# Side-chain swaps in an antibody Fv against a DUF1284 protein

The binder, an antibody Fv, covered a surface of strands, loops and helix that included the N-terminus of its target, a DUF1284 domain-containing protein from Candidatus Methanoperedenaceae. All structures and binding outcomes below came from computation rather than experiment.

Target sequence: MIPKLRGHHLICLHFFKGEGYSEEFIKNIYNVLKNQKMKVADGADDICTKCPNLVEGKCASREYSDEDIRAQDTEALRLLELEPGMVVGWQNIAEMLPPILDEWRARFCNECKYSKVCFG

Starting binder: VH: QVQLQQSGTELKKPGASVKISCKATGYKHRPFGAEWIKQRPGHGLEWIGEIYTYSGLANYNENFKGKATFTANTSSNTVYMQLSSLTSEDSAVYYCARTGNTLTPAYWGQGTLVTVSA VL: DIVMTQSQKFMSTSVGDRVSVTCKASQNIDDVVAWYQEKPGQSPKTLIYSADNRFSGVPDRFTGSASGTDFTLTITNVQSEDLAEYFCQQYASYPYTFGGGTKLEIK

Predicted starting complex, target first:
């Protein structure tokens, strides 16, 4: 079954290094990332289903509201030129990252608690 | 507009090699990958494999490992497929297909006829 | 390998008709199916991707649909230029595989 990934997960999970909210959450990420194809999601996705911050279909944390996270998704999809419902190759996205990564990092990664893990 | 131009018809002897090119123009961004497809009359379409131009990663249909080799020239937006140790079974039309500007489904080249005969 | 089966090799229809070309996958492929049109003397052209999305420039009369592992390309208001062979393809899992094709004849 092809997993669903929301916009910012399509970018950020290419740099995933085994850190997250819980062992169950981390295990879910590794399971999802075994797939070669992903479906672009609108809102909570297959990563979110094991996230402790998912409440009534909305994913939010102490640091970020659901609206903040959806804004990141929107920008990720704009940079990748993708829309919800599209099926995309995981490696195709990896090939797209270099030309957009500087802009993405400048907008979202400077204040991110995982920045040193992703790019360290 | 997107255009894929393949190299021309090839007439080869058994045991020879052939290298087919596929040049992309009209993309908004550099195209990121290519697929190769074989078509013989009565045998339908066979996926040979794919190459990703930035990483150089290639994935081959097991039936074509050792037969087909993919390379890319990113500066010219051209991908290549080499077929080695040609036999009559390699006589076919070969298509390249490439992803669209936004990771959408493939555009197709015009095809390259390869004929292998003694 | 995932087998894509187009059980009808030939179909005959008339201008203005509605026709459906079917394709069955040997296992679940999550609607990761494309449809291609190959007109006589021309290279294949992409019609549908992700089971039901029209590729750029494809007329509204071409529609894709899915039900489980059964996939359908429907052509409404058939035109004489729709004379072609139609192929389904799964691109969910390596190696990607094509159906055997369905030749549509226009009377």
């Amino acid at each position: 079954m092809i997993p669903k990934l929301r916009g910012h997960h399509l970018i950020c999970l290419h740099f995933f290094k085994g850190e997250g909210y819980s062992e169950e959450f981390i295990k879910n990420i590794y399971n999802v990332l075994k797939n070669q194809k992903m479906k672009v999601a609108d809102g909570a996705d297959d990563i979110c289903t094991k996230c402790p911050n998912l409440v009534e279909g909305k994913c939010a944390s102490r640091e970020y509201s659901d609206e903040d996270i959806r804004a990141q998704d929107t920008e990720a999809l704009r940079l990748l030129e993708l829309e919800p419902g599209m099926v995309v190759g995981w490696q195709n996205i990896a090939e797209m990252l270099p030309p957009i990564l500087d802009e993405w990092r400048a907008r979202f990664c400077n204040e991110c608690k995982y920045s040193k893990v992703c790019f360290g | 507009q997107v255009q894929l131009q393949q190299s021309g018809t090839e007439l080869k002897k058994p045991g020879a090699s052939v290298k087919i090119s596929c040049k992309a123009t009209g993309y908004k961004h550099r195209p990121f990958g290519a697929e190769w497809i074989k078509q013989r009359p009565g045998h339908g379409l066979e996926w040979i494999g794919e190459i990703y131009t930035y990483s150089g990663l290639a994935n081959y249909n097991e039936n074509f490992k050792g037969k087909a080799t993919f390379t890319a020239n990113t500066s010219s937006n051209t991908v290549y497929m080499q077929l080695s140790s040609l036999t009559s079974e390699d006589s076919a039309v070969y298509y390249c297909a490439r992803t669209g500007n936004t990771l959408t489904p493939a555009y197709w080249g015009q095809g390259t006829l390869v004929t292998v005969s003694a | 390998d995932i087998v894509m089966t187009q059980s009808q090799k030939f179909m005959s229809t008339s201008v203005g008709d509605r026709v459906s070309v079917t394709c069955k996958a040997s296992q679940n492929i999550d609607d990761v199916v494309a449809w291609y049109q190959e007109k006589p003397g021309q290279s294949p052209k992409t019609l549908i991707y992700s089971a039901d999305n029209r590729f750029s420039g494809v007329p509204d009369r071409f529609t894709g649909s899915a039900s489980g592992t059964d996939f359908t390309l429907t052509i409404t208001n058939v035109q004489s230029e729709d004379l072609a062979e139609y192929f389904c393809q799964q691109y969910a899992s390596y190696p990607y595989t094509f159906g055997g094709g369905t030749k549509l004849e226009i009377k």

Binder residues carry H: (heavy chain) or L: (light chain), and target residues have no prefix. Numbering is sequential along each chain, not by an antibody scheme. Initially, H:Tyr54 packed on Glu95, L:Asp30 packed on Met1, and L:Tyr96 hydrogen-bonded to Lys37. Each step was built on and compared with the best design so far, called the reference.

Step 1. Swapping H:leucine 57 to aspartate likely made a tighter binder. Neither side chain at this CDR-H2 position held a steady contact, so the effect may have been indirect. Hydrogen bonds appeared from H:Asn101 and H:Thr102 to the backbones of Glu81 and Val87, and from the L:Asp30 backbone to Lys39. This variant became the reference.

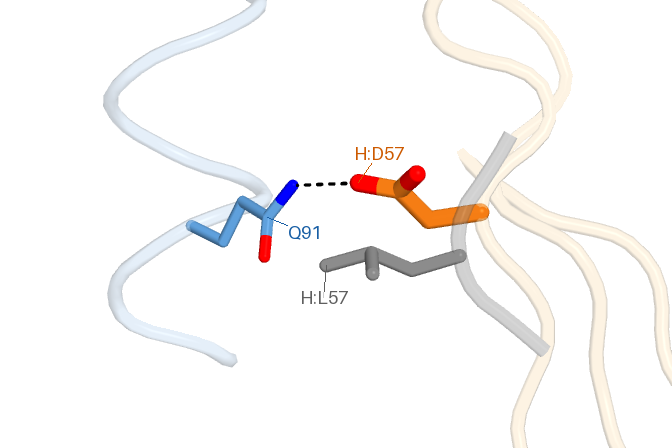
H:leucine 57 to aspartate near Gln91, with the old side chain gray, the new one orange and target residues blue. Dashes in these pictures mark polar contacts in a single prediction; the discussion ignores those that don't recur across predictions.

Step 2. Swapping H:serine 55 to asparagine and L:tyrosine 49 to phenylalanine produced much weaker predicted binding. H:Ser55 had hydrogen-bonded to Glu95, while the framework residue L:Tyr49 had bonded to Glu83 and packed on Met86. Losing either hydroxyl could have mattered, but the variant could not be placed reliably on the target. Both swaps were dropped.

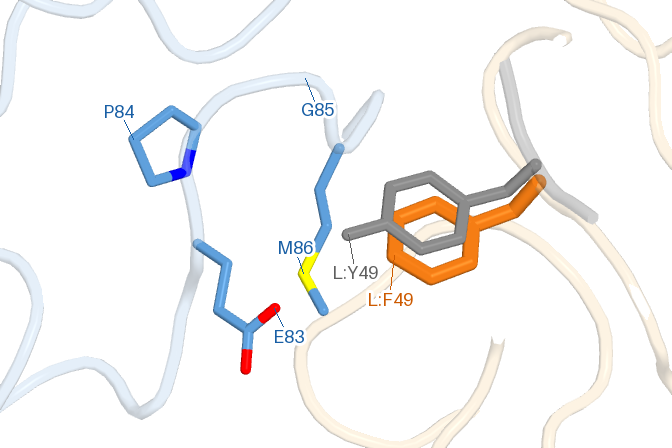
L:tyrosine 49 to phenylalanine beside Glu83 and Met86.

Step 3. With L:tyrosine 91 to histidine and L:tyrosine 96 to phenylalanine, the binder was expected to bind far less avidly. Both CDR-L3 tyrosines had hydrogen-bonded to Lys37, L:Tyr91 through its backbone. L:Tyr91 had also packed on Val87, and L:Tyr96 on Lys37. No dependable pose emerged, perhaps partly because phenylalanine has no hydroxyl to offer the lysine. The reference stood.

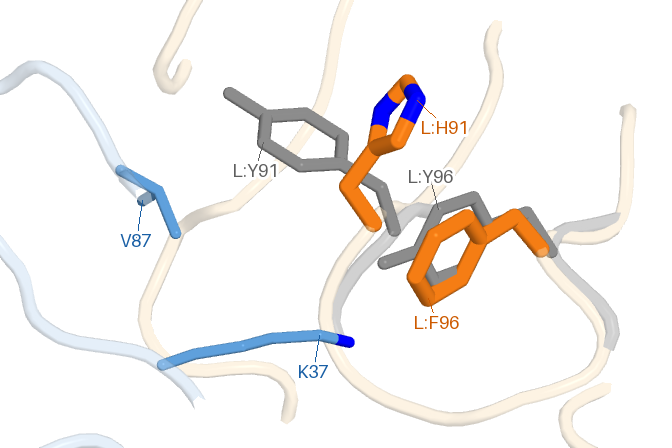
L:tyrosine 91 to histidine and L:tyrosine 96 to phenylalanine near Lys37 and Val87.

Step 4. Four swaps, H:tyrosine 54 to arginine, H:threonine 99 to valine, H:asparagine 101 to proline and L:alanine 92 to leucine, together strengthened predicted binding. In CDR-H3, H:Asn101 had bonded to the Leu80 and Glu81 backbones. Proline instead packed on Leu82, Asn92, Ile93 and Met96, a largely nonpolar patch that plausibly suited its ring. H:Arg54 kept the packing on Glu95, reached Pro98 and added a backbone hydrogen bond to Glu95. H:Val99 made no steady contact, and L:Leu92 retained a backbone bond to Lys37. Although L:Asp30 lost its bond to Lys39, all four were carried forward.

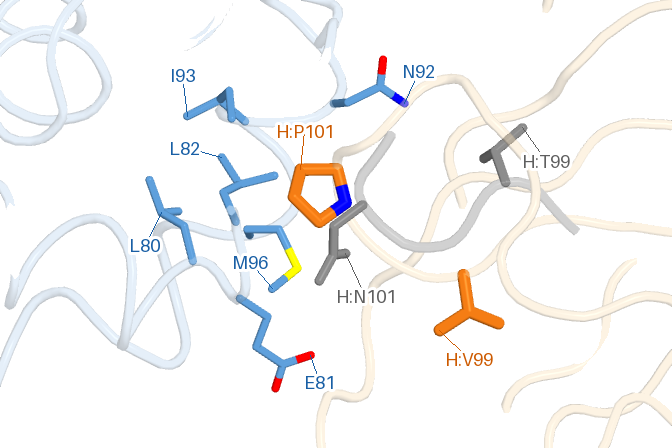
H:asparagine 101 to proline and H:threonine 99 to valine, with Leu82, Asn92, Ile93 and Met96.

Step 5. For H:tyrosine 52 to glycine, H:proline 101 to alanine and L:aspartate 30 to proline, the computed call was strongly unfavorable. H:Tyr52 had packed on Gln91, Asn92 and Glu95, H:Pro101 had covered its nonpolar patch, and L:Asp30 had touched Met1 and bonded to the Ile2 backbone. With all three sites disturbed, the pose was unresolved and no single cause could be assigned. None was kept.

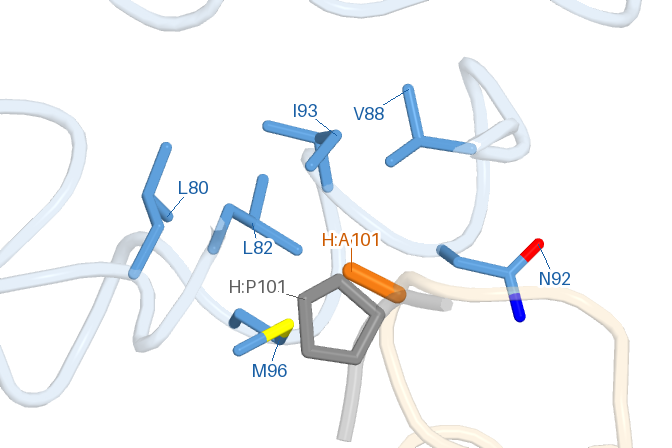
H:proline 101 to alanine against Leu82, Ile93 and Met96.

Step 6. Swapping L:tyrosine 49 to phenylalanine and L:tyrosine 91 to tryptophan likely made a much looser binder. L:Phe49 still packed on Met86, but L:Trp91 gave up the Val87 packing and only grazed Lys37, suggesting that the larger ring fitted poorly. L:Ser50 and L:Leu92 gained contacts, while the H:Ser55 backbone lost its bond to Glu95 and H:Leu103 its backbone pairing with Val87. The pair was discarded.

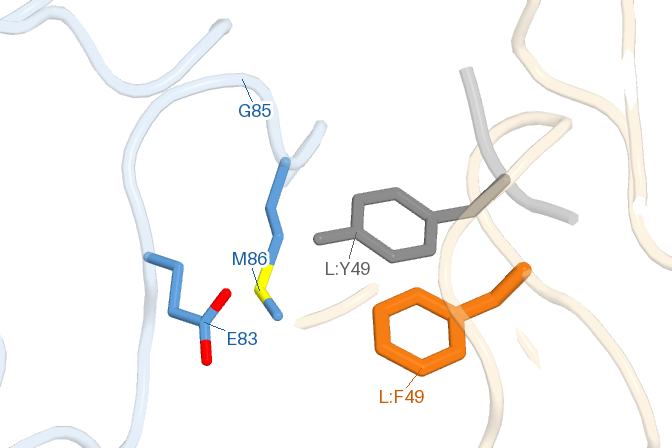
L:tyrosine 49 to phenylalanine with Glu83, Gly85 and Met86.

Step 7. Reverting H:arginine 54 to tyrosine produced weaker modelled binding. Both residues packed on Glu95 and Pro98 and made the same backbone bond, so the contacts did not explain the difference. A positive charge near Glu95 may have been the advantage. Arginine stayed.

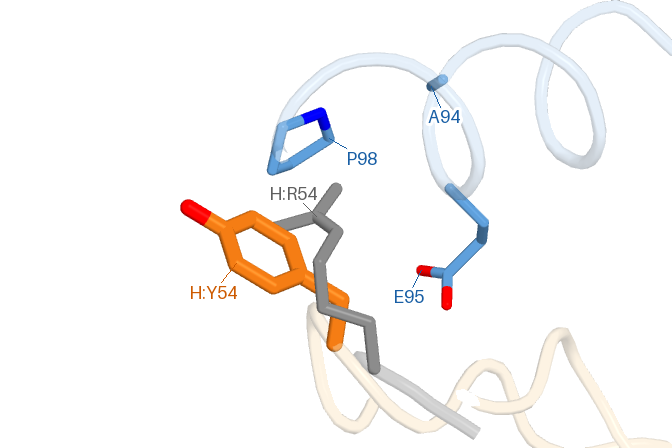
H:arginine 54 to tyrosine beside Glu95 and Pro98.

Step 8. With H:threonine 102 to valine, the binder was predicted to bind less avidly. Valine has a similar shape but no hydroxyl, and it traded a hydrogen bond to the Val87 backbone for packing on Met86. That bond apparently mattered more, even though H:Thr53 gained one to Glu95. Threonine was retained.

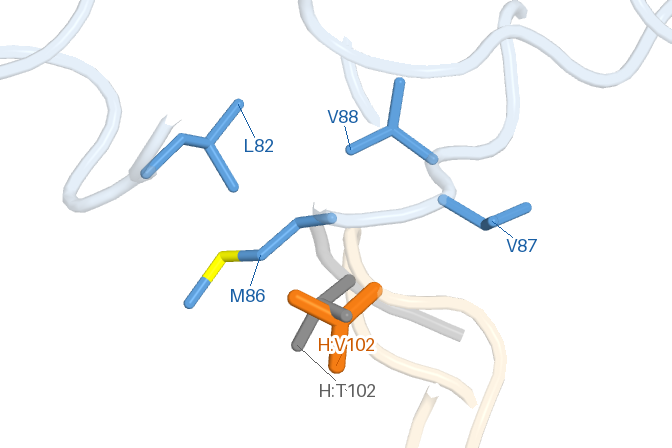
H:threonine 102 to valine near Met86 and Val87.

Step 9. Swapping H:tyrosine 27 to tryptophan left expected binding about the same. Neither ring engaged the target steadily from this CDR-H1 position, which probably explained the indifference. The swap was not adopted.

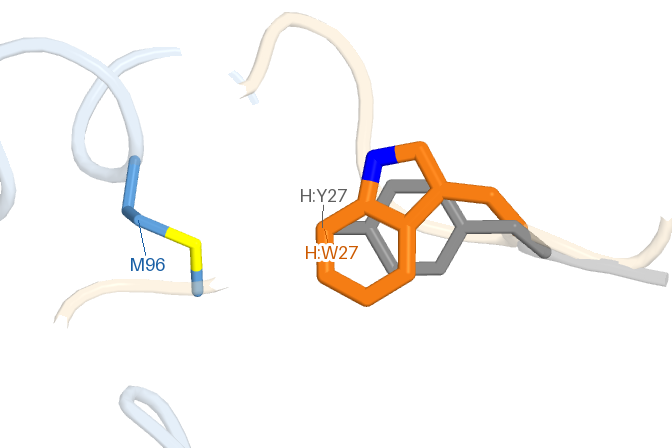
H:tyrosine 27 to tryptophan, shown with Met96.

Step 10. For L:aspartate 30 to arginine, the prediction was strongly unfavorable. The CDR-L1 aspartate had packed on Met1 and bonded to the Ile2 backbone, whereas arginine gave no reliable pose. A short carboxylate can accept a bond from a backbone amide, which a long, positive side chain cannot. The reference was unchanged.

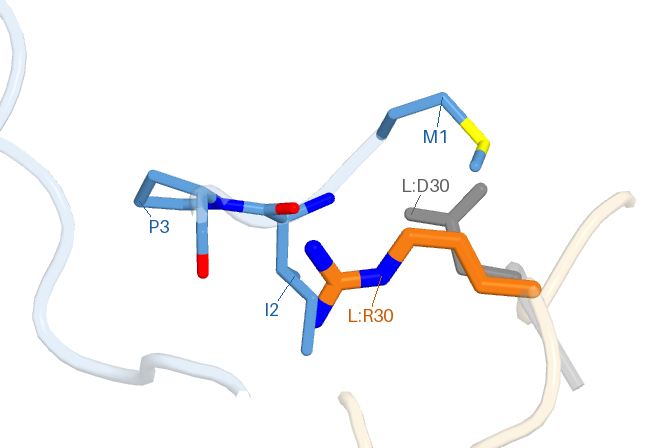
L:aspartate 30 to arginine by Met1, Ile2 and Pro3.

Step 11. Swapping L:asparagine 53 to threonine likely made a looser binder. Neither residue held a steady contact from CDR-L2. Elsewhere, H:Leu103 lost its backbone pairing with Val87 and packed on Asn92, while L:Ser50 bonded to the Val87 backbone. These shifts gave no clear explanation, and the swap was dropped.

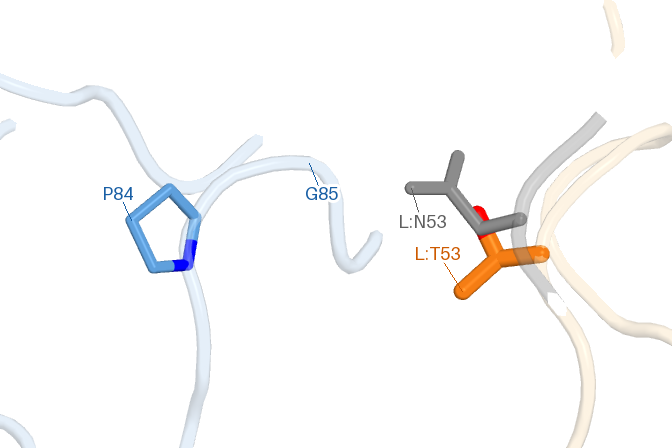
L:asparagine 53 to threonine near Pro84 and Gly85.

Step 12. Together, L:aspartate 30 to tyrosine, L:serine 50 to arginine and L:tyrosine 96 to tryptophan produced far weaker computed binding. The original residues had hydrogen-bonded to the Ile2 backbone, the Gly85 backbone and Lys37, respectively. All three replacements were bulkier and may have crowded these sites, but the pose was too uncertain to tell. None went forward.

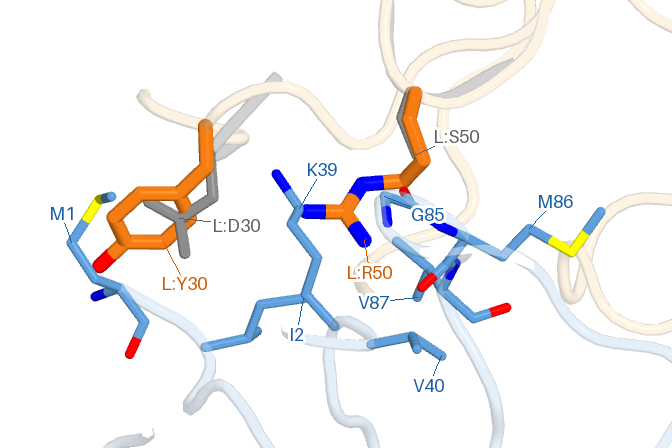
L:aspartate 30 to tyrosine and L:serine 50 to arginine, with Met1, Ile2, Gly85 and Val87.

Step 13. With H:glycine 33 to alanine and L:asparagine 53 to phenylalanine, the binder was expected to bind more avidly. Neither position had held a steady contact. Now H:Ala33 brushed Asn92 and Glu95, and L:Phe53 lay on Glu83, Gly85 and Met86, plausibly covering surface that asparagine and threonine could not. L:Ser50 gained packing and a hydrogen bond at Val87, while L:Tyr91 and H:Leu103 lost contacts there and H:Ser55 lost its backbone bond to Glu95. Both swaps entered the reference.

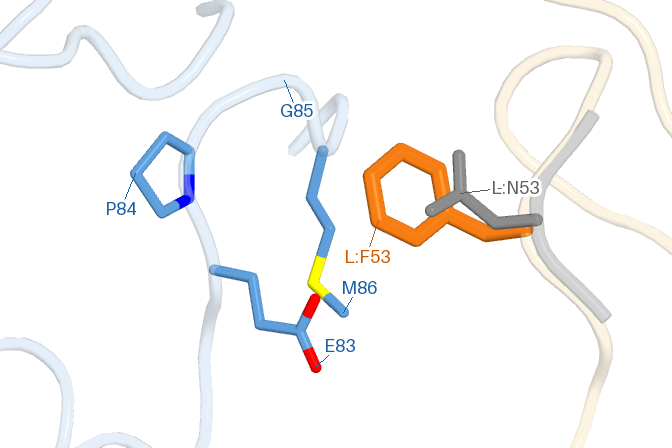
L:asparagine 53 to phenylalanine with Glu83, Gly85 and Met86.

Step 14. Swapping H:tyrosine 52 to phenylalanine and L:leucine 92 to phenylalanine left predicted binding essentially unchanged. H:Phe52 kept the packing on Gln91 and Asn92 but lost the Glu95 contact and a hydrogen bond to Asn92. L:Phe92 exchanged a backbone bond to Lys37 for packing on Ile2. Gains and losses may have balanced, and the reference stood.

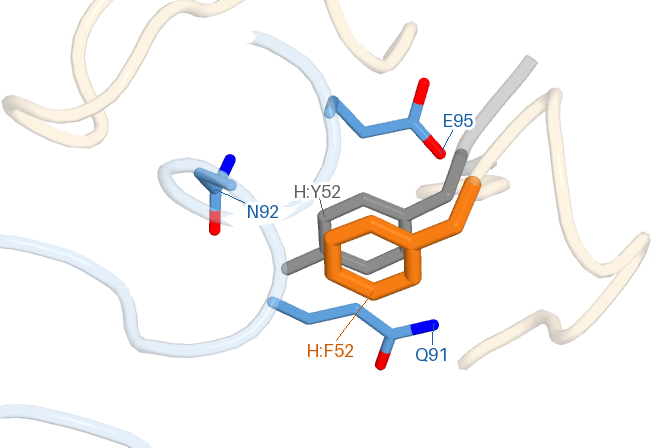
H:tyrosine 52 to phenylalanine against Gln91, Asn92 and Glu95.

Step 15. For H:proline 31 to asparagine, H:tyrosine 52 to phenylalanine and L:valine 32 to alanine, the computed call was favorable. Where proline had made no steady contact, H:Asn31 packed on Glu95 and bonded to its backbone. H:Phe52 lost the Asn92 bond but kept the tyrosine's packing. L:Ala32 only grazed Val87, on which valine had packed, yet its neighbor L:Asp31 gained a salt bridge with Lys39. L:Asp30 and L:Ser50 added packing on Ile2 and Met86. The new polar contacts may have driven the gain, though no swap was isolated. All three were kept.

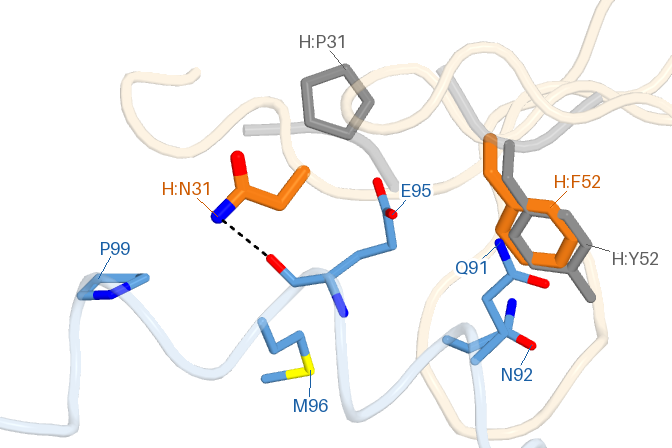
H:tyrosine 52 to phenylalanine and H:proline 31 to asparagine, with Gln91, Asn92 and Glu95.

Step 16. Swapping H:arginine 30 to threonine and H:serine 55 to threonine likely made the binder neither tighter nor looser. H:Thr30, like the arginine, had no steady contact, and H:Thr55 lost the serine's hydrogen bond to Gln91. New contacts may have compensated, including a salt bridge that replaced the packing of H:Arg54 on Glu95. Neither swap was adopted.

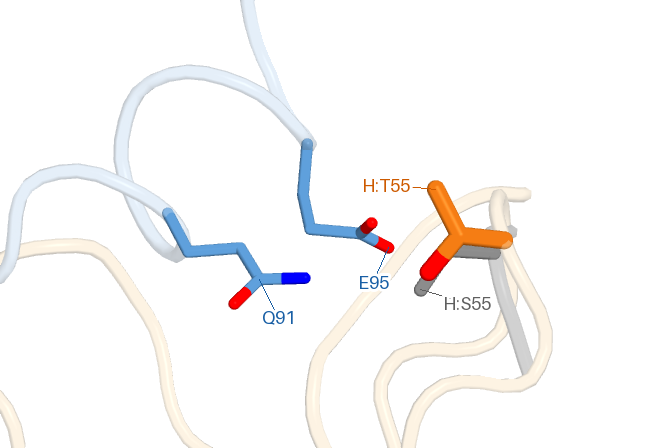
H:serine 55 to threonine near Gln91 and Glu95.

Step 17. Swapping L:aspartate 30 to isoleucine and L:aspartate 31 to isoleucine produced much weaker predicted binding. L:Ile30 still packed on Met1 and Ile2, and L:Ile31 packed on Val87, but the bond to the Ile2 backbone and the Lys39 salt bridge were gone. L:Ser50 also lost its packing. Nonpolar contact seemed a poor substitute for the carboxylates, and both aspartates stayed.

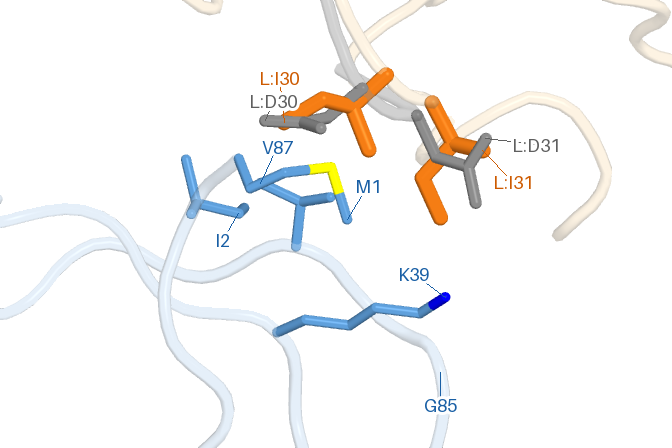
L:aspartate 30 to isoleucine and L:aspartate 31 to isoleucine, with Met1, Ile2, Lys39 and Val87.

The best design was that of step 15, which carried the swaps from steps 1, 4, 13 and 15. It had a confidently modelled interface and was predicted to bind far better than the starting binder.

Final binder: VH: QVQLQQSGTELKKPGASVKISCKATGYKHRNFAAEWIKQRPGHGLEWIGEIFTRSGDANYNENFKGKATFTANTSSNTVYMQLSSLTSEDSAVYYCARVGPTLTPAYWGQGTLVTVSA VL: DIVMTQSQKFMSTSVGDRVSVTCKASQNIDDAVAWYQEKPGQSPKTLIYSADFRFSGVPDRFTGSASGTDFTLTITNVQSEDLAEYFCQQYLSYPYTFGGGTKLEIK

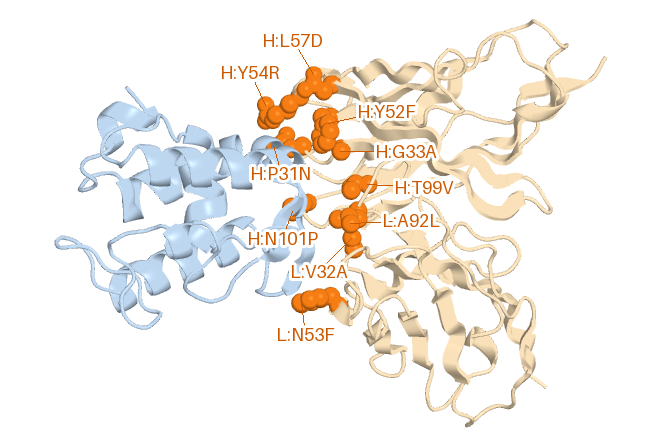
The final complex, with the target pale blue, the binder pale orange and side chains that differ from the start as orange spheres.

On the heavy chain, the predictions favored polar residues along the target's helix: H:Asn31 and H:Arg54 at Glu95, and H:Ser55 and H:Asp57 bonding to Gln91. They also favored an aromatic ring at H:52, with or without a hydroxyl, H:Pro101 against Leu82 and Met96, and threonine over valine at H:102. H:Leu103 added packing on Lys37, Val88 and Gly89.

On the light chain, they favored aspartates at L:30 and L:31 for the Ile2 backbone and Lys39, and the L:Tyr96 hydroxyl for Lys37. The stretch from Glu83 to Val87 was best served by rings at L:Tyr49, L:Phe53 and L:Tyr91, with the small L:Ser50 bonding to its backbone. The predictions argued against replacing L:Asp30 or trading the aspartates for nonpolar bulk. Every variant that altered L:Tyr49, L:Tyr91 or L:Tyr96 also fared much worse, although those swaps were only tested in combination.